Scientist: What surface does this minibinder cover on its target, the bacterial large ribosomal subunit protein uL10?

Colleague: Mostly a long helical stretch near the C-terminus, rich in hydrophobic side chains, plus neighboring strands and loops. Every structure and outcome here is a prediction, and none comes from measurement.

Scientist: The target sequence is: MASEKVLEAKKAKVVKLTEQLQSAVSCVFVDYKGITVEQDTKLRKELREAGVHYSVEKNTMLRFALHNIGMNDFDGILEGTTAVAISNDDQTAPARILGKFAETQDDKFNLKAGFVEGVAYDQAGVMALSKIPSKDVLLAQLVGSLQGPIQKLAATVKAVADSKSDDAA

The 70-residue starting binder is: SKAARKARQEREIAEIKAEFDRHFAFYGSIAEILSPGQPELAAEIERLLDIKKGRFDALEREGLRLVALP

In silico complex, binder last:
């Protein structure tokens, strides 16, 4: 049924998508079928501002492109409607932006899966990634969160020591 | 009373430890999530956790020792 011209167009699309996925530092697949035009426009603006490429893709094209780059873990999630978000330079921006957006949409927009630095993540994994801030922010938060209790404890130890000195006086 | 003060001090130390342990466990779980795809970042998180844990444990040990003194 496909003409020679239609077949060549599909092959070219798979080649282009393969190249995009090959160069991706991070990628997230989503089911988008319940969102309004206004919500979609807002999401696309935010993704564009973060340098994240976002496109609706046919599942069969995605499957071929993913197999071309050796990623065979995604066949099961390539059902229904699929959009793909790709960053070439940010390990967490696609998951973070899409995950925050999904929180406002009940079950009308859902993360399906993704990969970071060539490592596949299932739905639970990408949802967990979506809550992780950037590397520098994450490490600063870690240090601050643990240093607070350490400083409190140091102050308490001093107060205990002072109470023993006061008793002796 | 001195007995009431000791009890209060022990409870305060325990509450601070609970706060520390919650944050420690949280960042430990993030390291596990990141380990497959970002092993260097996961290792850095684990290193920082070890450093902070060492500092906390030493302070806790000294605090509890002081509380126990007559």
């Amino acid at each position: 049924m496909a003409s020679e011209k239609v077949l060549e167009a599909k092959k070219a699309k798979v080649v282009k998508l393969t190249e995009q996925l090959q160069s991706a530092v991070s990628c997230v697949f989503v089911d988008y079928k319940g969102i309004t035009v206004e919500q979609d426009t807002k999401l696309r603006k935010e993704l564009r501002e973060a340098g994240v490429h976002y496109s609706v893709e046919k599942n069969t094209m995605l499957r071929f492109a993913l197999h071309n780059i050796g990623m065979n873990d995604f066949d099961g999630i390539l059902e229904g409607t699929t959009a793909v978000a790709i960053s070439n330079d940010d390990q967490t921006a696609p998951a973070r932006i899409l995950g925050k957006f999904a929180e406002t949409q009940d079950d009308k927009f859902n993360l399906k899966a993704g990969f970071v630095e060539g490592v596949a993540y299932d739905q639970a994994g990408v949802m967990a990634l979506s809550k992780i801030p950037s590397k520098d922010v994450l490490l600063a938060q870690l240090v601050g969160s643990l240093q607070g209790p350490i400083q409190k404890l140091a102050a308490t130890v001093k107060a205990v020591a002072d109470s023993k000195s006061d008793d002796a006086a | 009373s001195k007995a009431a003060r000791k009890a209060r001090q022990e409870r305060e130390i325990a509450e601070i430890k609970a706060e520390f342990d919650r944050h420690f466990a949280f960042y430990g779980s993030i390291a596990e999530i990141l380990s497959p795809g970002q092993p260097e970042l996961a290792a850095e998180i684990e290193r920082l956790l070890d450093i902070k844990k060492g500092r906390f444990d030493a302070l806790e040990r000294e605090g509890l020792r002081l509380v126990a003194l007559p």

How do they meet?

Colleague: Through the binder's two helices. Its I16, F20 and F56 gather around target P149, I150 and L153, while its Y27, I30, L34 and I45 cover the region of target I132, L138 and L142.

Scientist: How does the candidate with I13V, in binder helix 1, fare?

Colleague: Predicted binding is essentially unchanged, so the starting design remains the current lead. Valine is a carbon shorter than isoleucine but still rests against target L153, suggesting that the extra carbon adds little. Elsewhere, binder L49 picks up target L142.

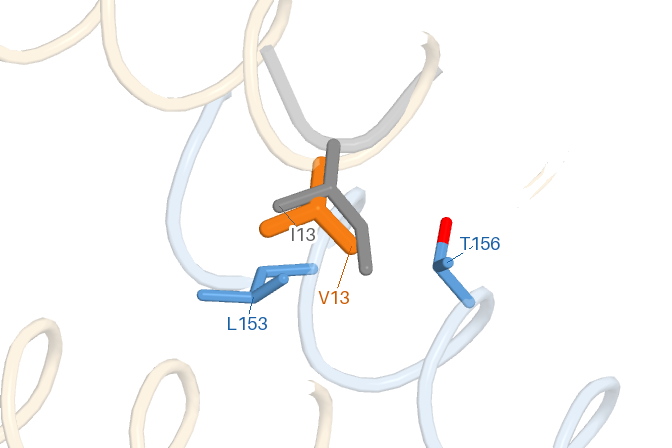
The I13V swap, with the old side chain gray, the new one orange and target L153 and T156 blue. Throughout, dashed lines are the polar contacts of just the one model drawn; a bond that most other predictions lack is treated as absent in the text.

Scientist: What about E19D in helix 1 together with L41V in helix 2?

Colleague: The pair ranks about the same and is not kept. The shorter aspartate loses the salt bridge to target K152 and only grazes P149. Valine keeps target K135 but lets go of L139, and binder L49 again gains target L142. The lost contacts may be dispensable, or the changes may offset each other.

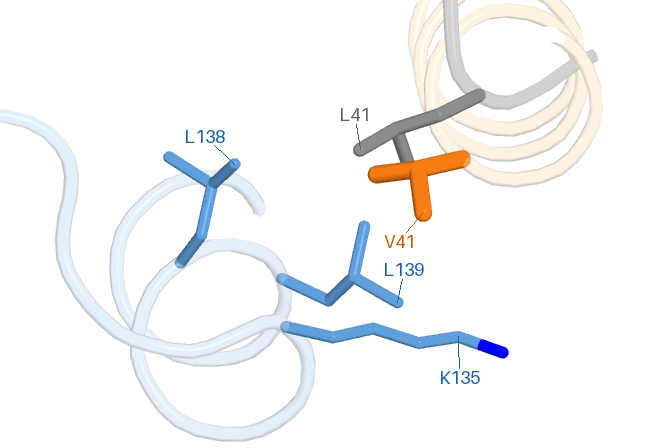
The L41V swap beside target K135, L138 and L139.

Scientist: And E12L with I33T, both in helix 1?

Colleague: Predicted affinity rises, and this becomes the current lead. Leucine stays against target T156 but gives up glutamate's hydrogen bond to it. Threonine preserves the backbone hydrogen bond to target Y121 and the contact with A128, and adds L129 and I132. The smaller side chain may let the helix sit closer, but neither swap can be credited alone.

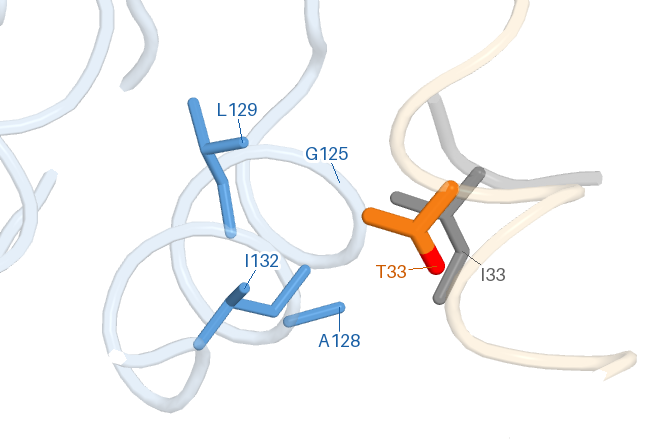
The I33T swap with target G125, A128, L129 and I132.

Scientist: What does L34M do, late in helix 1?

Colleague: It ranks worse, so leucine stays. Leucine touches target I132, and methionine reaches both I132 and L138. The added contact does not explain the decline, though holding a more flexible side chain in place may carry a cost.

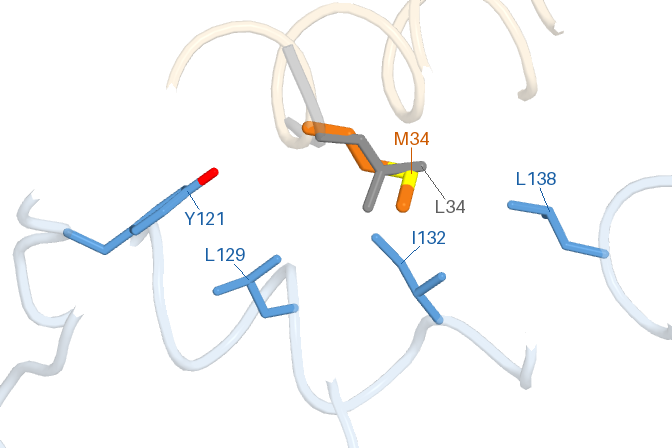
The L34M swap among target Y121, L129, I132 and L138.

Scientist: How about I30Y, a turn earlier in that helix?

Colleague: The calculation favors it, and it joins E12L and I33T in the current lead. Tyrosine retains isoleucine's contacts with target I132 and L138, adds P133 and hydrogen bonds to the backbone of K131. Binder I45 also gains target L138. Tyrosine plausibly suits this junction of helix and loop because its ring covers nonpolar surface while its hydroxyl can meet exposed backbone.

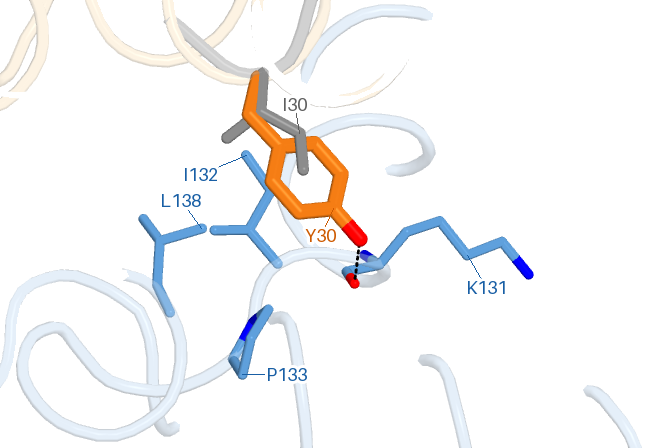
The I30Y swap with target K131, I132, P133 and L138.

Scientist: What happens with L66Q, near the end of helix 2?

Colleague: Predicted affinity holds about level, and the swap is left behind. Glutamine keeps leucine's contact with target A161 and adds V160. Meanwhile, binder K2 loses its salt bridge to target D167, and binder R5 loses contact with target S163. This end of the interface seems to tolerate some rearrangement.

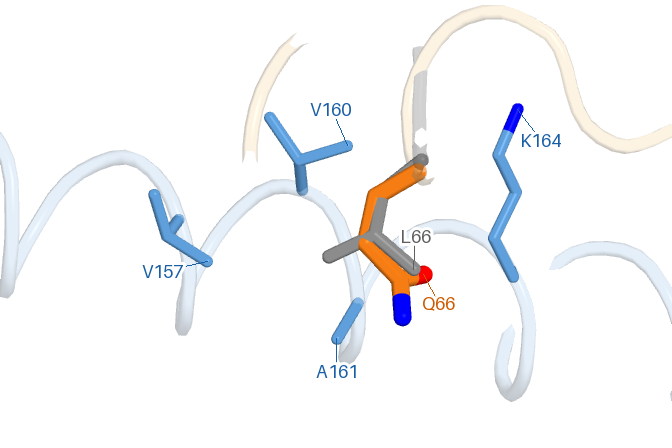
The L66Q swap near target V157, V160, A161 and K164.

Scientist: And L41I, early in helix 2?

Colleague: Predicted binding is reduced, so the current lead keeps leucine. Either residue touches target K135, but binder P36 loses its contact with target Y121, hinting at a shift around the turn between the binder's helices. Branching near the backbone is not a sufficient explanation, since valine shares it and is tolerated alongside E19D.

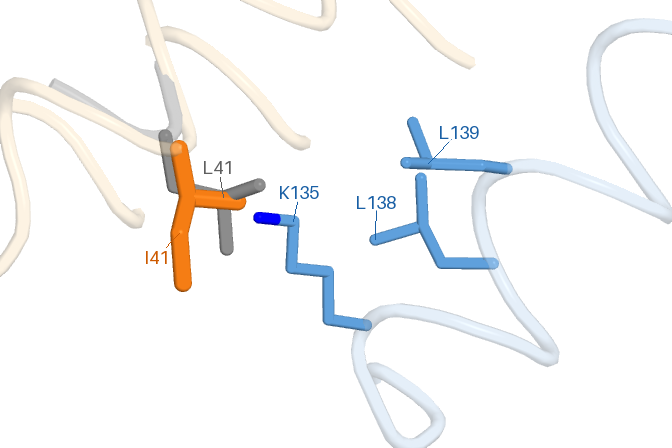
The L41I swap beside target K135, L138 and L139.

Scientist: How does I45V compare, a turn further along?

Colleague: It ranks much the same and is not adopted. Valine reaches target L138 and L142 just as isoleucine does, although binder Y30 slips away from target P133. A smaller hydrophobic residue appears adequate for these leucines.

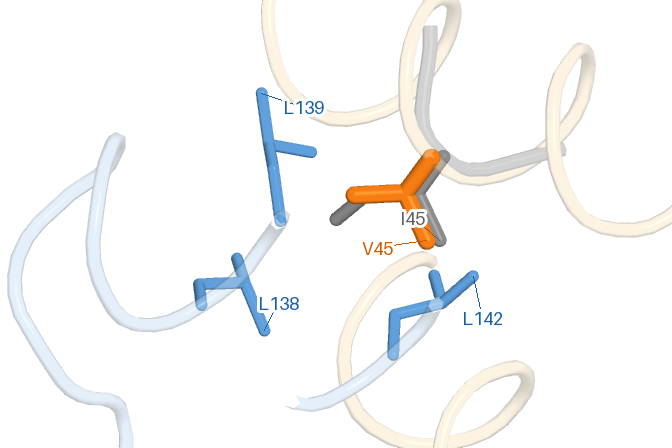
The I45V swap with target L138, L139 and L142.

Scientist: What about I45Q and F56M together in helix 2?

Colleague: That candidate ranks far worse and is dropped. In the current lead, I45 lies against target L138 and L142, and F56 against target P149, I150 and L153. The variant cannot be placed reliably, so its contacts are unknown. Putting a polar amide at one hydrophobic patch and removing a ring from another could each hurt, but their effects cannot be separated.

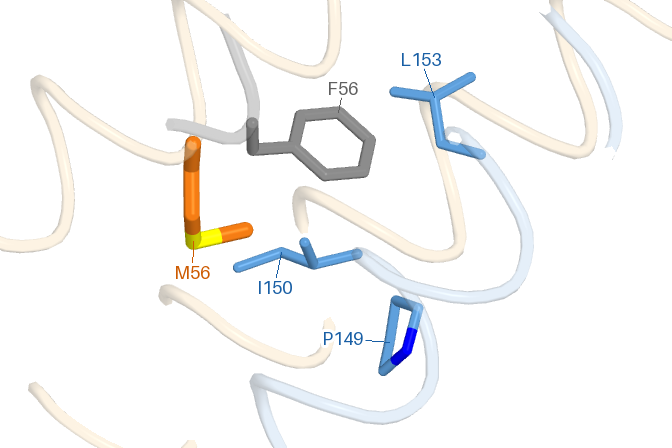
The F56M swap, with the variant laid onto the earlier design's pose, beside target P149, I150 and L153.

Scientist: What comes of K2L with F24Q, both in helix 1?

Colleague: There is no clear change in predicted binding, and neither is retained. Lysine's salt bridge to target D167 disappears, and leucine finds no lasting partner. Position 24 only skims target L146 as either phenylalanine or glutamine. Both positions look peripheral.

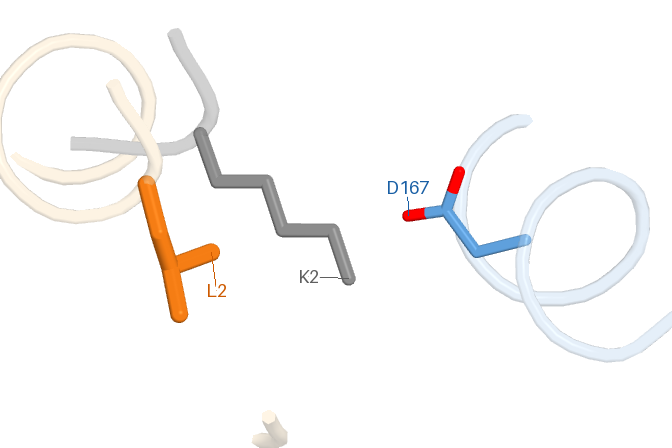
The K2L swap near target D167.

Scientist: And Y27F in helix 1, with L69Q in the binder's tail?

Colleague: The calculation has no real preference, so the current lead stands. Phenylalanine keeps target Q141, L142 and S145, but loses L138 and the hydrogen bonds to S145 and the Q141 backbone. Binder Q69 keeps the backbone hydrogen bond to target K164 without leucine's packing, and binder V67 loses its own bond to that lysine. The ring at 27 may matter more than its hydroxyl.

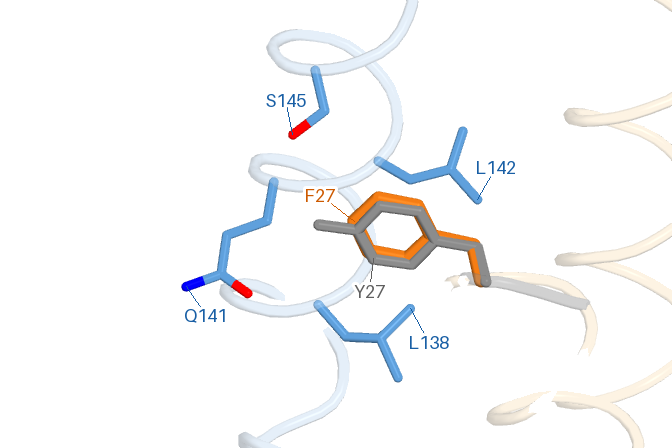
The Y27F swap with target L138, Q141, L142 and S145.

Scientist: How does L48V in helix 2 do?

Colleague: It performs about equally in silico and is not carried forward. Leucine only brushes target L139 and L142 in the current lead, whereas valine settles against L142. However, binder H23 loses target L146, and binder Y27 loses its hydrogen bond to the target's Q141 backbone, so gains and losses may cancel.

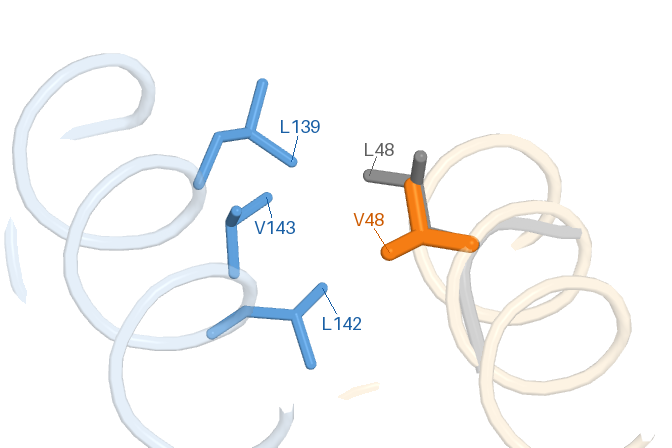
The L48V swap beside target L139, L142 and V143.

Scientist: What about L34F in helix 1?

Colleague: Predicted affinity falls sharply, and leucine stays. The ring keeps target I132 and adds T92 and L138, but binder T33 loses both its hydrogen bond to target Y121 and its contact with A128. Binder H23 also loses target L146. Since methionine and phenylalanine both reach further and both rank worse, this site probably suits leucine's compact shape, with the ring displacing its neighbors.

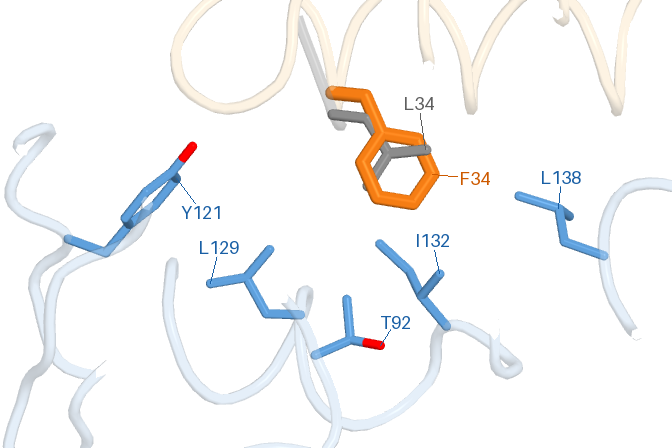
The L34F swap among target T92, Y121, L129, I132 and L138.

Scientist: What does the charge reversal R55E do in helix 2?

Colleague: It leaves predicted affinity about where it is, and arginine remains. Arginine lies against target I150, while glutamate makes only glancing contact with Q147 and I150. Neither forms a salt bridge with the target, which may be why the charge matters little.

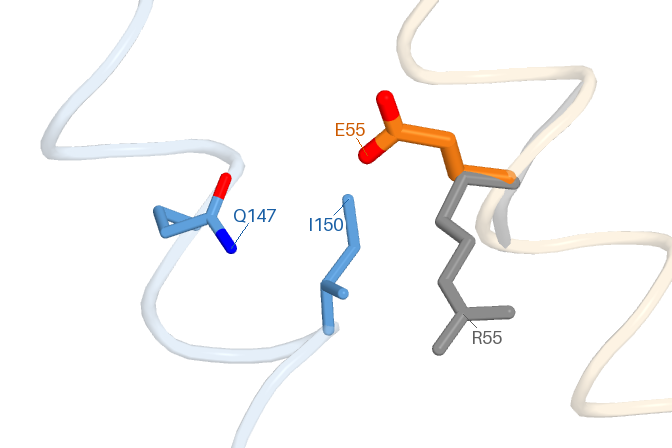
The R55E swap near target Q147 and I150.

Scientist: And Q38H, in the loop between the binder's helices?

Colleague: This candidate outperforms the current lead in silico and replaces it. Glutamine touches target Q91 and V116, whereas histidine touches only Q91. The contacts do not account for the gain, and any benefit to the loop's shape is conjecture.

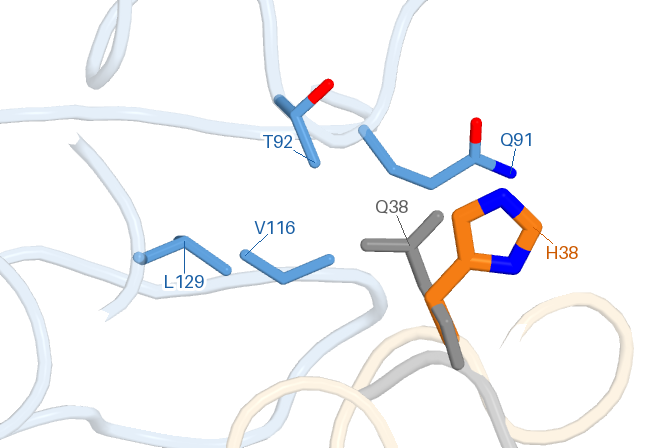
The Q38H swap with target Q91, T92, V116 and L129.

Scientist: How about G37S next door, where helix 1 ends?

Colleague: It is strongly disfavored by the calculation, so glycine is kept. Glycine's backbone hydrogen bonds to target Y121, while serine loses that bond and merely grazes Q91. Binder P36 comes away from target Y121 too. Glycine can adopt backbone angles that are costly for other residues, and this turn may depend on them.

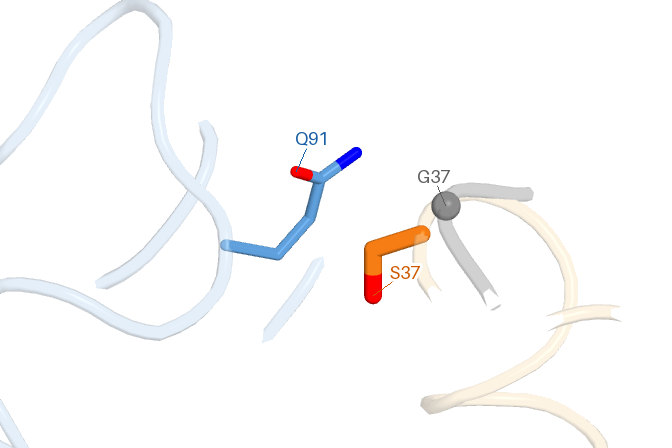
The G37S swap, with the old binder laid onto the new pose, near target Q91.

Scientist: What happens with I16F in helix 1 and E60A in helix 2?

Colleague: The ranking hardly moves, and the pair is set aside. Phenylalanine keeps target K152 and L153 but loses isoleucine's contact with P149. Position 60 scarcely reaches target L153 either way. Binder Q9 loses its hydrogen bond to target S163, and binder L12 parts from target T156, so the ring seems to be accommodated without evident benefit.

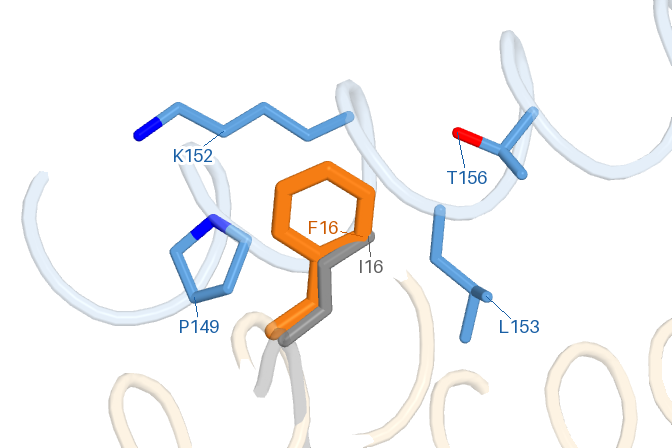
The I16F swap with target P149, K152, L153 and T156.

Scientist: And L49W, in helix 2?

Colleague: Predicted binding is greatly reduced, and the swap is discarded. Leucine sits against target L142, whereas tryptophan loses that contact and only brushes L146. Binder H23 also loses target L146. The indole is probably too bulky for the space where the binder's helices meet the target.

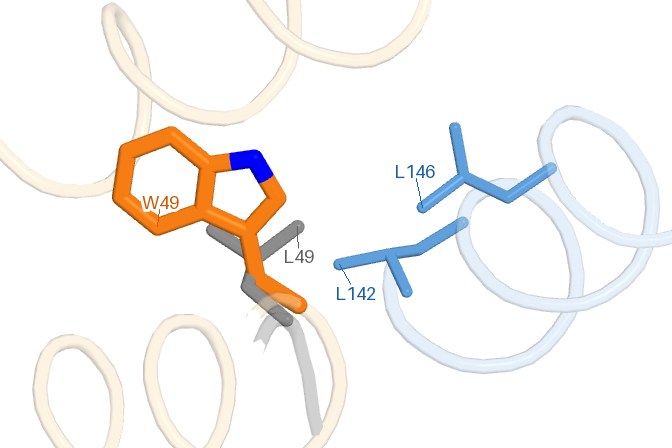
The L49W swap beside target L142 and L146.

Scientist: Which design ranks best overall?

Colleague: The one carrying E12L, I30Y, I33T and Q38H. It ranks far better than the start, and its interface is predicted with confidence. Its sequence is: SKAARKARQERLIAEIKAEFDRHFAFYGSYAETLSPGHPELAAEIERLLDIKKGRFDALEREGLRLVALP

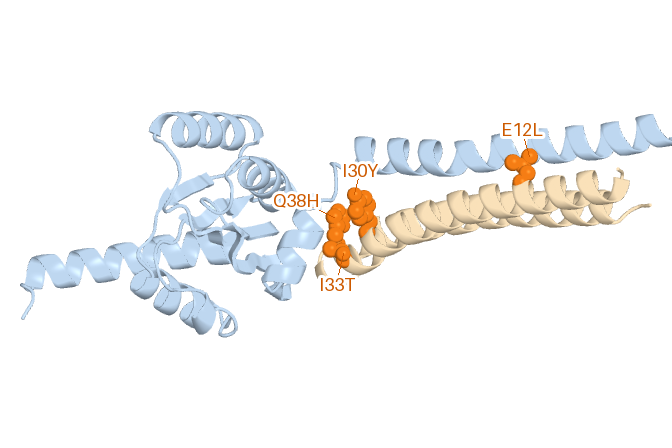
The whole final complex, with the target pale blue, the binder pale orange and the side chains that differ from the start as orange spheres.

Scientist: So what does this target want from a binder?

Colleague: The predictions favor well-fitted hydrophobic cover along its helical surface. Binder I16, F20, F56 and L59 cover the stretch from target L146 to A154, while binder Y27, I45 and L49 surround target L142. Position 45 accepts isoleucine or valine, and 27 appears to accept tyrosine or phenylalanine.

Around target Y121 and I132, the favored binder residues are tyrosine at 30 for packing and a hydrogen bond to backbone, leucine at 34 and glycine at 37. Histidine at 38 is favored for unclear reasons, and threonine at 33 is supported only as a pair with leucine at 12. The salt bridges from binder positions 2 and 19 and the charge at 55 seem negotiable.

The calculation argues against methionine or phenylalanine at binder position 34, serine at 37, isoleucine at 41, tryptophan at 49, and I45Q combined with F56M. Touching more of the target does not by itself improve predicted binding, and every candidate seen to lose a contact with target Y121 ranks worse, so the predictions favor keeping that part of the interface intact.